# Designing a minibinder for a helix-turn-helix protein

The target was the helix-turn-helix type 11 domain-containing protein from unclassified Bacteroidota.

Target sequence: MRFIDKKQKLDYLLSLISEQNTGTASQLAERLCISKPTAEKYLALLREDGHNIGYCTRRRTYYQISENK

Starting binder: SDVEKFAKKLASNKELAEKFVKGMSKKYGLEDEEDKKDMEKFIKVAVAVLQGESAKEKLKKELGVDAKSEEEARKLLKDTLEEAKEVIKNL

Predicted structure:
Amino acid sequence: MRFIDKKQKLDYLLSLISEQNTGTASQLAERLCISKPTAEKYLALLREDGHNIGYCTRRRTYYQISENK
Amino acid sequence: SDVEKFAKKLASNKELAEKFVKGMSKKYGLEDEEDKKDMEKFIKVAVAVLQGESAKEKLKKELGVDAKSEEEARKLLKDTLEEAKEVIKNL
């Protein structure tokens, strides 16, 4: 079922970002069993939903920029 | 509960169900007719669970979702309905 599966993958992706444990876009895609373009689309969807998501090249991870929310 | 009232309203109010489909489609990038049908099935599953059916069994049967336990299945339904409620408010 695609709706719930996409929701669960996006929820999992957000948890990995919060833990600073995603890897590169390619590694993230492999981990979620999706294509790299789909992983990049998911990151864009999270940003459109209001999450401030950066990428740390040194640590090879996406991370959520947390401020006083 | 407030989530239960929302689920019943989704099942009986076509305009609200359309807002649910529209809002969740935007949030999750859902573009095809099969995703729309799955969102409609989700509403039916939620109502069935309110009427006493197993969330774990109904999610698996209707939507192909394998939850670890009844508690996790019910949490998935509740969390999804709460997200939908917020998404609709922001339309």
């Amino acid at each position: 079922m695609r709706f719930i599966d996409k929701k669960q993958k996006l929820d999992y992706l957000l948890s990995l970002i919060s833990e600073q444990n995603t890897g590169t876009a390619s590694q993230l895609a492999e981990r979620l069993c999706i294509s790299k373009p789909t992983a990049e689309k998911y990151l864009a969807l999270l940003r459109e939903d209001g999450h401030n998501i950066g990428y740390c090249t040194r640590r090879r991870t996406y991370y959520q920029i947390s401020e006083n929310k | 509960s407030d989530v239960e009232k929302f689920a019943k309203k989704l099942a009986s109010n076509k305009e609200l169900a359309e807002k649910f489909v529209k809002g969740m489609s935007k949030k999750y990038g859902l573009e095809d007719e099969e995703d729309k049908k799955d969102m409609e099935k989700f509403i039916k599953v939620a109502v069935a669970v309110l009427q006493g059916e197993s969330a774990k069994e109904k999610l698996k049967k209707e939507l192909g979702v394998d939850a670890k336990s009844e508690e996790e299945a019910r949490k998935l339904l509740k969390d999804t309905l709460e997200e939908a409620k917020e998404v609709i408010k922001n339309l």

All structures and changes in binding described here were computed, not measured.

## Around target Phe3

The first step combined the binder substitutions Leu30Arg, Arg74Lys and Leu76Gln. Leu30, in a loop, had rested against target Phe3 and Lys6. In helix 5, Leu76 had grazed target Ile4 and Gln8, while Arg74 had no stable partner. The variant came out far behind in the prediction, with no reliable binding pose, so the starting binder remained the working design. Arginine may have been unwelcome beside the positively charged Lys6.

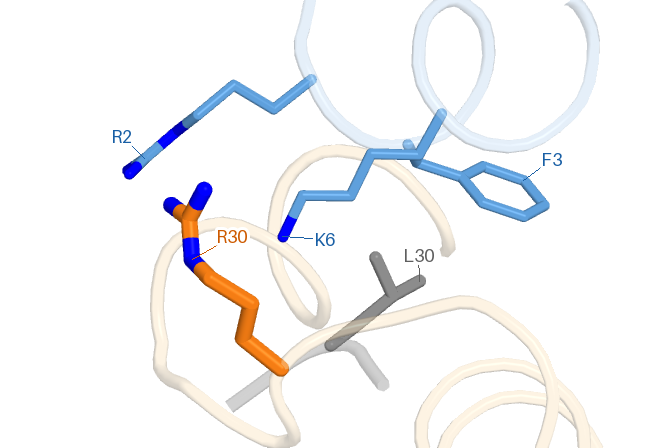
Leu30Arg overlaid on the earlier pose near target Arg2, Phe3 and Lys6, with the old side chain gray, the new one orange and target residues blue. Throughout, dashed lines are the polar contacts of just the one model drawn; the text follows the consensus of the predictions, so the two can differ.

Next, Asp35Tyr replaced a helix 3 residue that had hydrogen-bonded to the backbone of target Phe3. It was predicted to be beneficial and was adopted. The tyrosine bonded to the backbone of target Met1 and lay against Arg2 and Phe3, while binder Tyr28 gained a hydrogen bond to target Asp11. The ring probably helped by covering more surface.

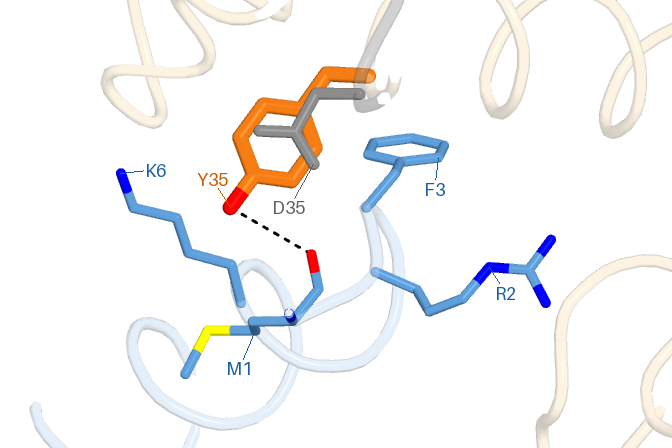
Asp35Tyr with target Met1, Arg2, Phe3 and Lys6.

Step 3 brought together Met24Phe, Tyr28Leu, Tyr35Phe and Leu63Asp. In helix 2, Met24 had touched target Phe3 and Lys7, and Tyr28 had engaged Lys6, Lys7, Leu10 and Asp11. Tyr35 had covered the target's first three residues, with Leu63 brushing Arg2. The set was predicted to be strongly deleterious and was discarded. The pose shifted, and although Asp63 reached target Ile4, the hydrogen bonds to Asp11 and Met1 disappeared. Removing both tyrosine hydroxyls may have contributed.

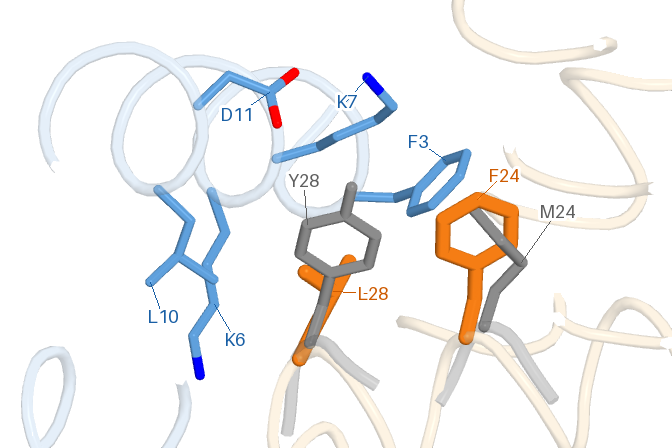
Tyr28Leu and Met24Phe with target Phe3, Lys6, Lys7, Leu10 and Asp11.

## Target Arg2, Ile4 and their neighbors

Lys41Arg, Glu62Tyr and Leu76Ile followed. Lys41 had sat near the like-charged target Arg2, Glu62 had made a backbone hydrogen bond to it, and Leu76 had only skimmed Ile4 and Gln8. This variant came out ahead in the prediction and became the working design. Both relationships with Arg2 persisted, while Ile76 settled against Ile4 and binder Thr80 against Phe3. Closer nonpolar packing plausibly outweighed the loss of some polar contacts, though no substitution could be credited individually.

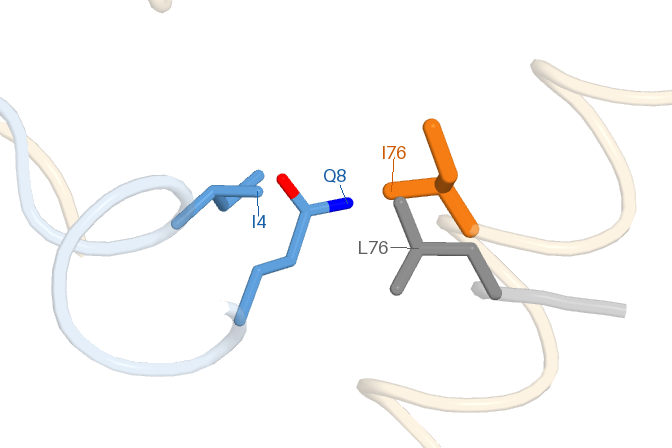
Leu76Ile with target Ile4 and Gln8.

In step 5, Tyr35Asp removed the ring lying on target Arg2 and Phe3. The prediction placed it behind the working design, and tyrosine stayed. Aspartate formed a salt bridge with target Lys6, but binder Tyr28 and Gly29 lost their backbone hydrogen bonds to that lysine. The ion pair apparently did not repay the lost contacts.

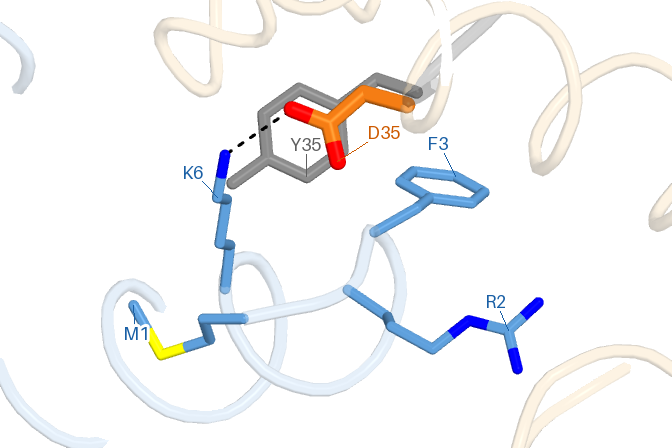
Tyr35Asp with target Met1, Arg2, Phe3 and Lys6.

Met39Trp then enlarged a helix 3 side chain that had pressed against target Phe3. It was predicted to be severely deleterious and was dropped. No dependable pose emerged, suggesting that the rigid indole could not fit where flexible methionine had.

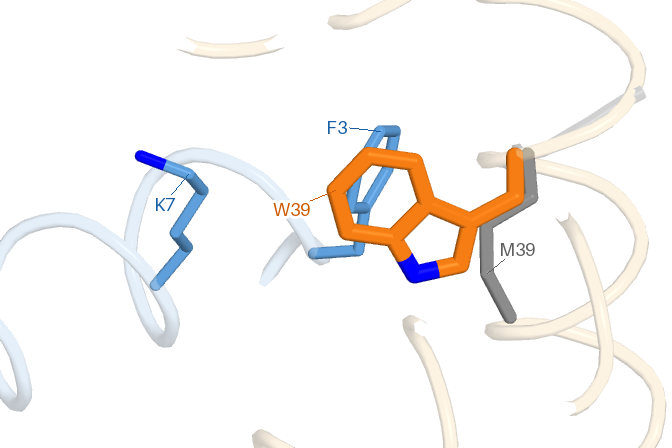
Met39Trp overlaid on the earlier pose, with target Phe3 and Lys7.

Step 7 joined Leu30Arg with Asp38Glu and Asp79Asn. Leu30 had contacted target Phe3 and Lys6, Asp38 had touched Phe3 and formed a salt bridge with Arg2, and Asp79 had lightly met Lys7. The combination fell far behind in the prediction and was rejected, leaving no credible complex to inspect. A second setback involving Arg30 strengthened the suspicion of charge repulsion, without isolating it.

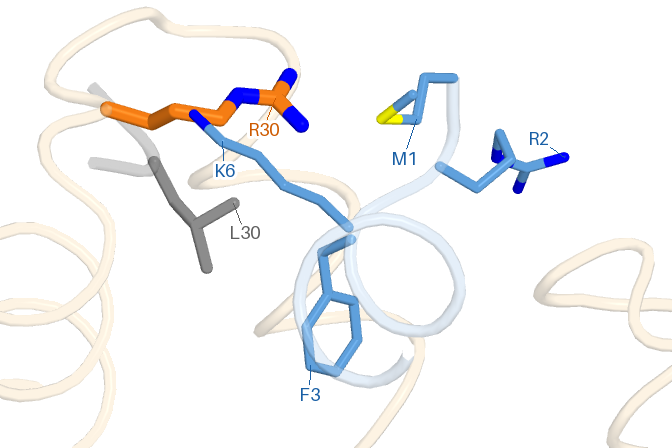
Leu30Arg overlaid on the earlier pose, with target Met1, Arg2, Phe3 and Lys6.

## The contacts of helices 2 and 3

Lys27His altered the helix 2 residue that had packed against target Asp49 and formed a salt bridge with it. A large loss of binding was predicted, so lysine was retained. The model could not place the variant with confidence. Histidine, shorter and mostly uncharged at neutral pH, probably lacked the reach and charge to pair with the aspartate.

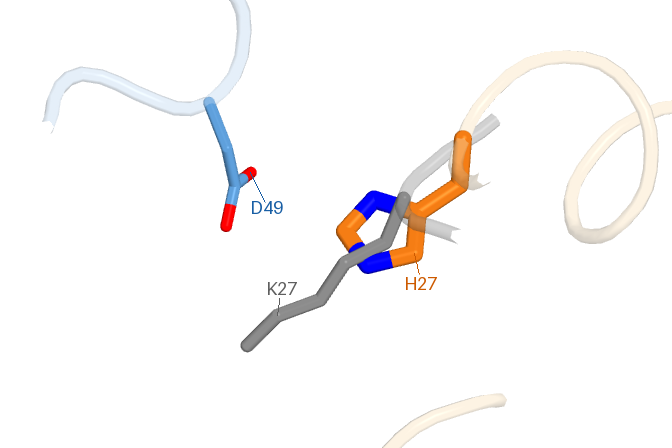
Lys27His with target Asp49.

The ninth step comprised Glu15Lys, Tyr35Asp and Arg41Lys. Glu15 had no lasting target contact, Tyr35 had rested on target Arg2 and Phe3, and Arg41 had been near Arg2. Predicted to be strongly deleterious, the trio was set aside. Asp35 again paired with target Lys6, and neither new lysine found a steady partner. Binder Met24 traded target Lys7 for Phe3, and Asp38 left Phe3, but these shifts did not clearly explain so large a drop.

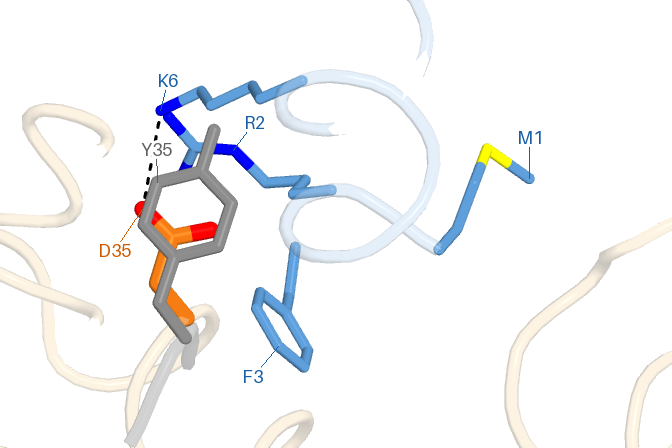
Tyr35Asp, as modelled in step 9, with target Met1, Arg2, Phe3 and Lys6.

Tyr35Asp was then combined with Lys58Leu, Glu71Leu and Glu83Asp. Tyr35 still lay on target Arg2 and Phe3, and Glu83, in helix 5, on Lys7. Lys58 and Glu71 had no regular contact with the target. This time the variant came out ahead in the prediction, and all four substitutions entered the working design. Asp35 paired with target Lys6, Asp83 stayed against Lys7, and neither leucine engaged the target. The contact changes resembled those of step 5, so they did not explain the gain. The other three substitutions evidently offset Tyr35Asp, perhaps through effects on the binder's own fold.

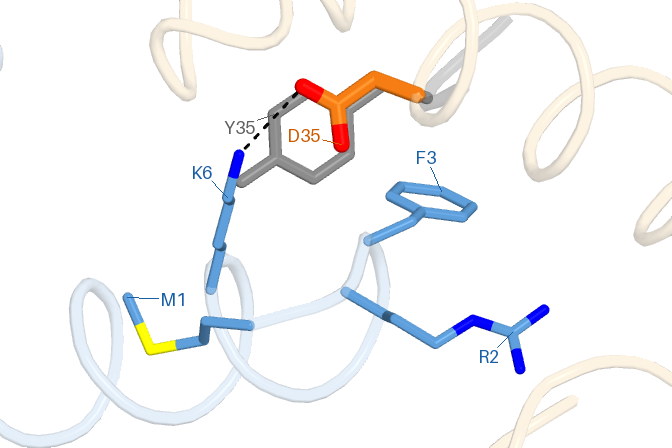
Tyr35Asp, as modelled in step 10, with target Met1, Arg2, Phe3 and Lys6.

Step 11 introduced Lys27Leu, Asp32Val, Met39Ala and Tyr62Phe. The original residues had, respectively, leaned on target Asp49, grazed Lys6, packed against Phe3 and made a backbone hydrogen bond to Arg2. The prediction put the variant far behind, without a trustworthy pose, and it was abandoned. Losing the charge beside Asp49 or opening a cavity beside Phe3 could each have been responsible.

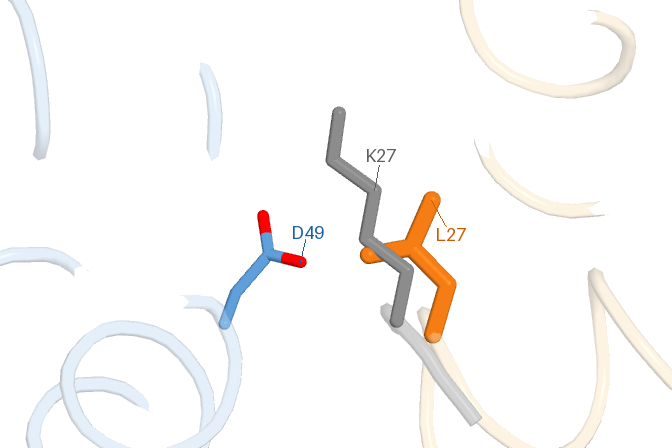
Lys27Leu with target Asp49.

## The loops and helix 5

Leu30Ala, Leu63Ala and Asp79Glu came next. Leu30 had spanned target Phe3 and Lys6, whereas Leu63 and Asp79 had only brushed Arg2 and Lys7, respectively. A strongly deleterious effect was predicted, and the working design stood. Ala30 retained only Phe3, and Ala63 touched target Met1. Binder Met24 lost its packing and Tyr28 its bond to target Asp11. New salt bridges from binder Asp32 and Asp35 to target Arg2 apparently could not compensate for the loosening of helix 2.

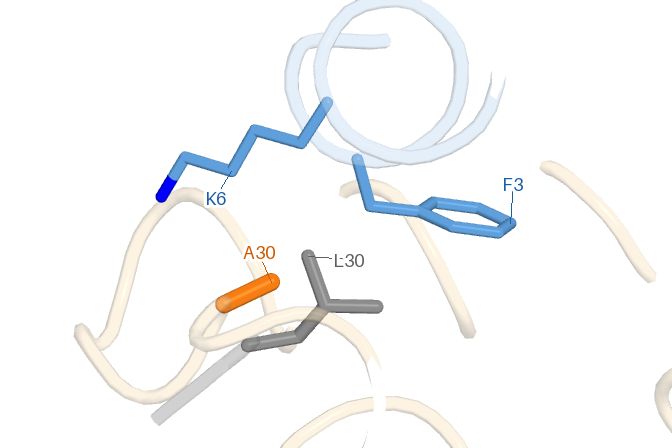
Leu30Ala with target Phe3 and Lys6.

Step 13 tested Lys26Ile, Leu30Phe and Thr80Arg. Lys26 had just reached target Leu45, Leu30 had lain against Phe3 and Lys6, and Thr80 against Lys7. The variant finished far behind in the prediction and was not kept. With no convincing pose, the cause remained uncertain, although Phe30 may have crowded the site and Arg80 may have repelled target Lys7.

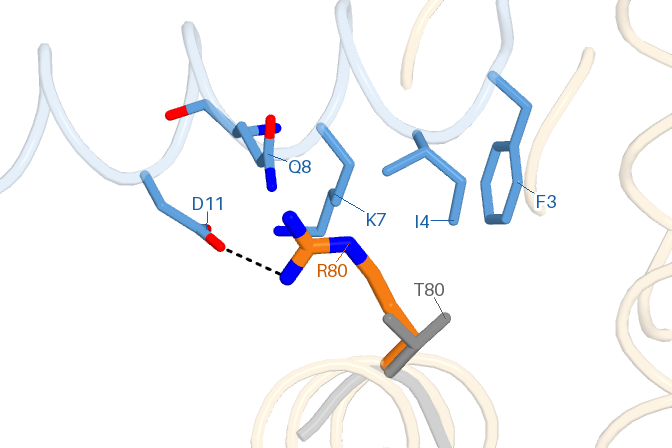
Thr80Arg with target Phe3, Ile4, Lys7, Gln8 and Asp11.

Gly64Gln added a side chain to a loop position that had scarcely met target Arg2. It was predicted to be deleterious, and glycine remained. Glutamine both packed against Arg2 and hydrogen-bonded to it, but binder Tyr62 lost its backbone bond to the same residue. One bond had thus replaced another, possibly at the cost of straining a loop suited to glycine.

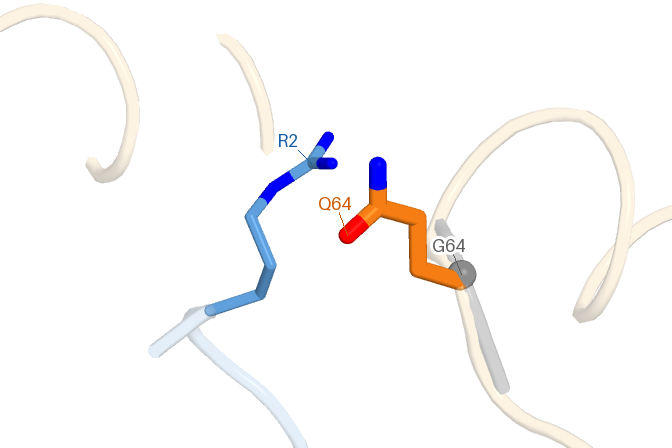
Gly64Gln with target Arg2.

## The aromatic contacts

Tyr28His, Met39Leu, Phe42Trp and Thr80Ser were applied together. Tyr28 had bonded to target Asp11 while lying on Lys7 and Leu10. Met39 had touched target Phe3, Phe42 both Phe3 and Ile4, and Thr80 Lys7. The set was predicted to be highly deleterious and was turned down, with no well-defined complex. Though chemically conservative, these substitutions reshaped several neighboring contacts at once, which probably spoiled the fit.

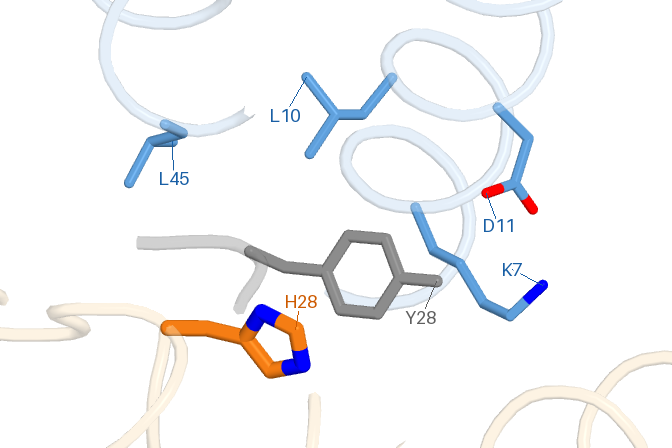
Tyr28His overlaid on the earlier pose, with target Lys7, Leu10, Asp11 and Leu45.

Step 16 combined Asp38Ile, Phe42Met and Asp79Glu. Asp38 had paired with target Arg2 and touched Phe3, Phe42 had covered Phe3 and Ile4, and Asp79 had grazed Lys7. The variant came out far behind in the prediction and was discarded. Its pose was unresolved, but removing a salt bridge and an aromatic ring together offered a plausible explanation.

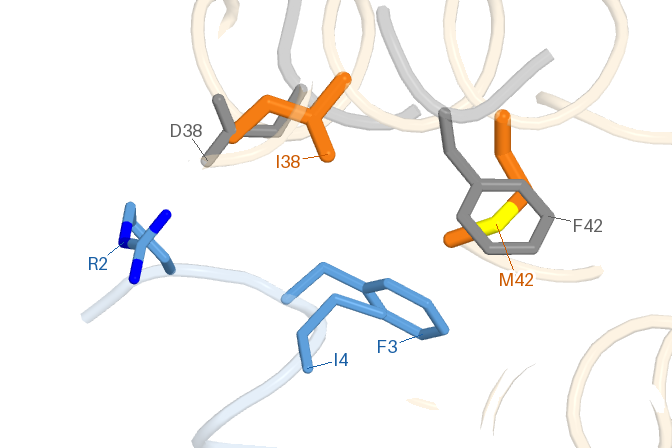
Phe42Met and Asp38Ile with target Arg2, Phe3 and Ile4.

## What the predictions favor

The best design was the one from step 10, which came out far ahead of the start in the prediction and had a confidently modelled interface. It carried Lys41Arg, Lys58Leu, Glu62Tyr, Glu71Leu, Leu76Ile and Glu83Asp, with position 35 back at aspartate.

Final binder: SDVEKFAKKLASNKELAEKFVKGMSKKYGLEDEEDKKDMERFIKVAVAVLQGESAKELLKKYLGVDAKSELEARKILKDTLEDAKEVIKNL

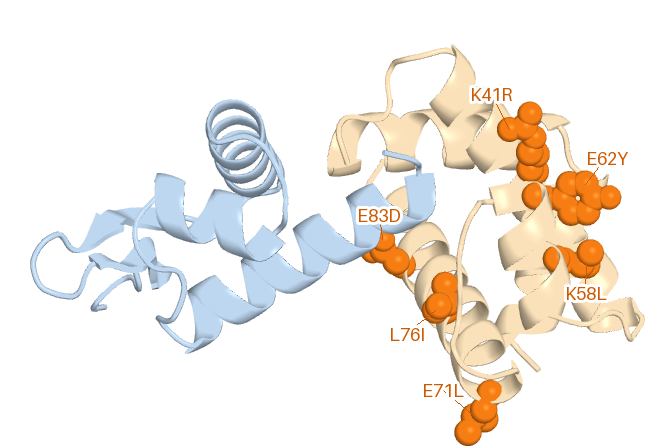
The whole final complex, with the target pale blue, the binder pale orange and side chains that differ from the start as orange spheres.

The predictions favored a snug nonpolar pocket for target Phe3, lined by binder Met24, Leu30, Met39 and Phe42, with Phe42 and Val65 covering target Ile4. Binder Tyr28 supplied a ring against target Lys7 and Leu10 and a hydrogen bond to Asp11, while the short Thr80 and Asp83 flanked Lys7.

Around this core, the favored design placed a long, positive Lys27 by target Asp49, an acidic Asp38 by Arg2, and a backbone hydrogen bond from position 62 to Arg2. Binder Asp35 paired with target Lys6, although tyrosine was preferred there in both single-substitution comparisons.

The clearest substitutions to avoid, each predicted to be deleterious alone, were tryptophan at binder position 39, histidine at 27 and glutamine at 64. Every variant replacing Tyr28, Leu30, Asp38 or Phe42 also fell far behind, though always with other substitutions present. Overall, the predictions favored preserving the fit around target Phe3 over adding polar contacts at its edge.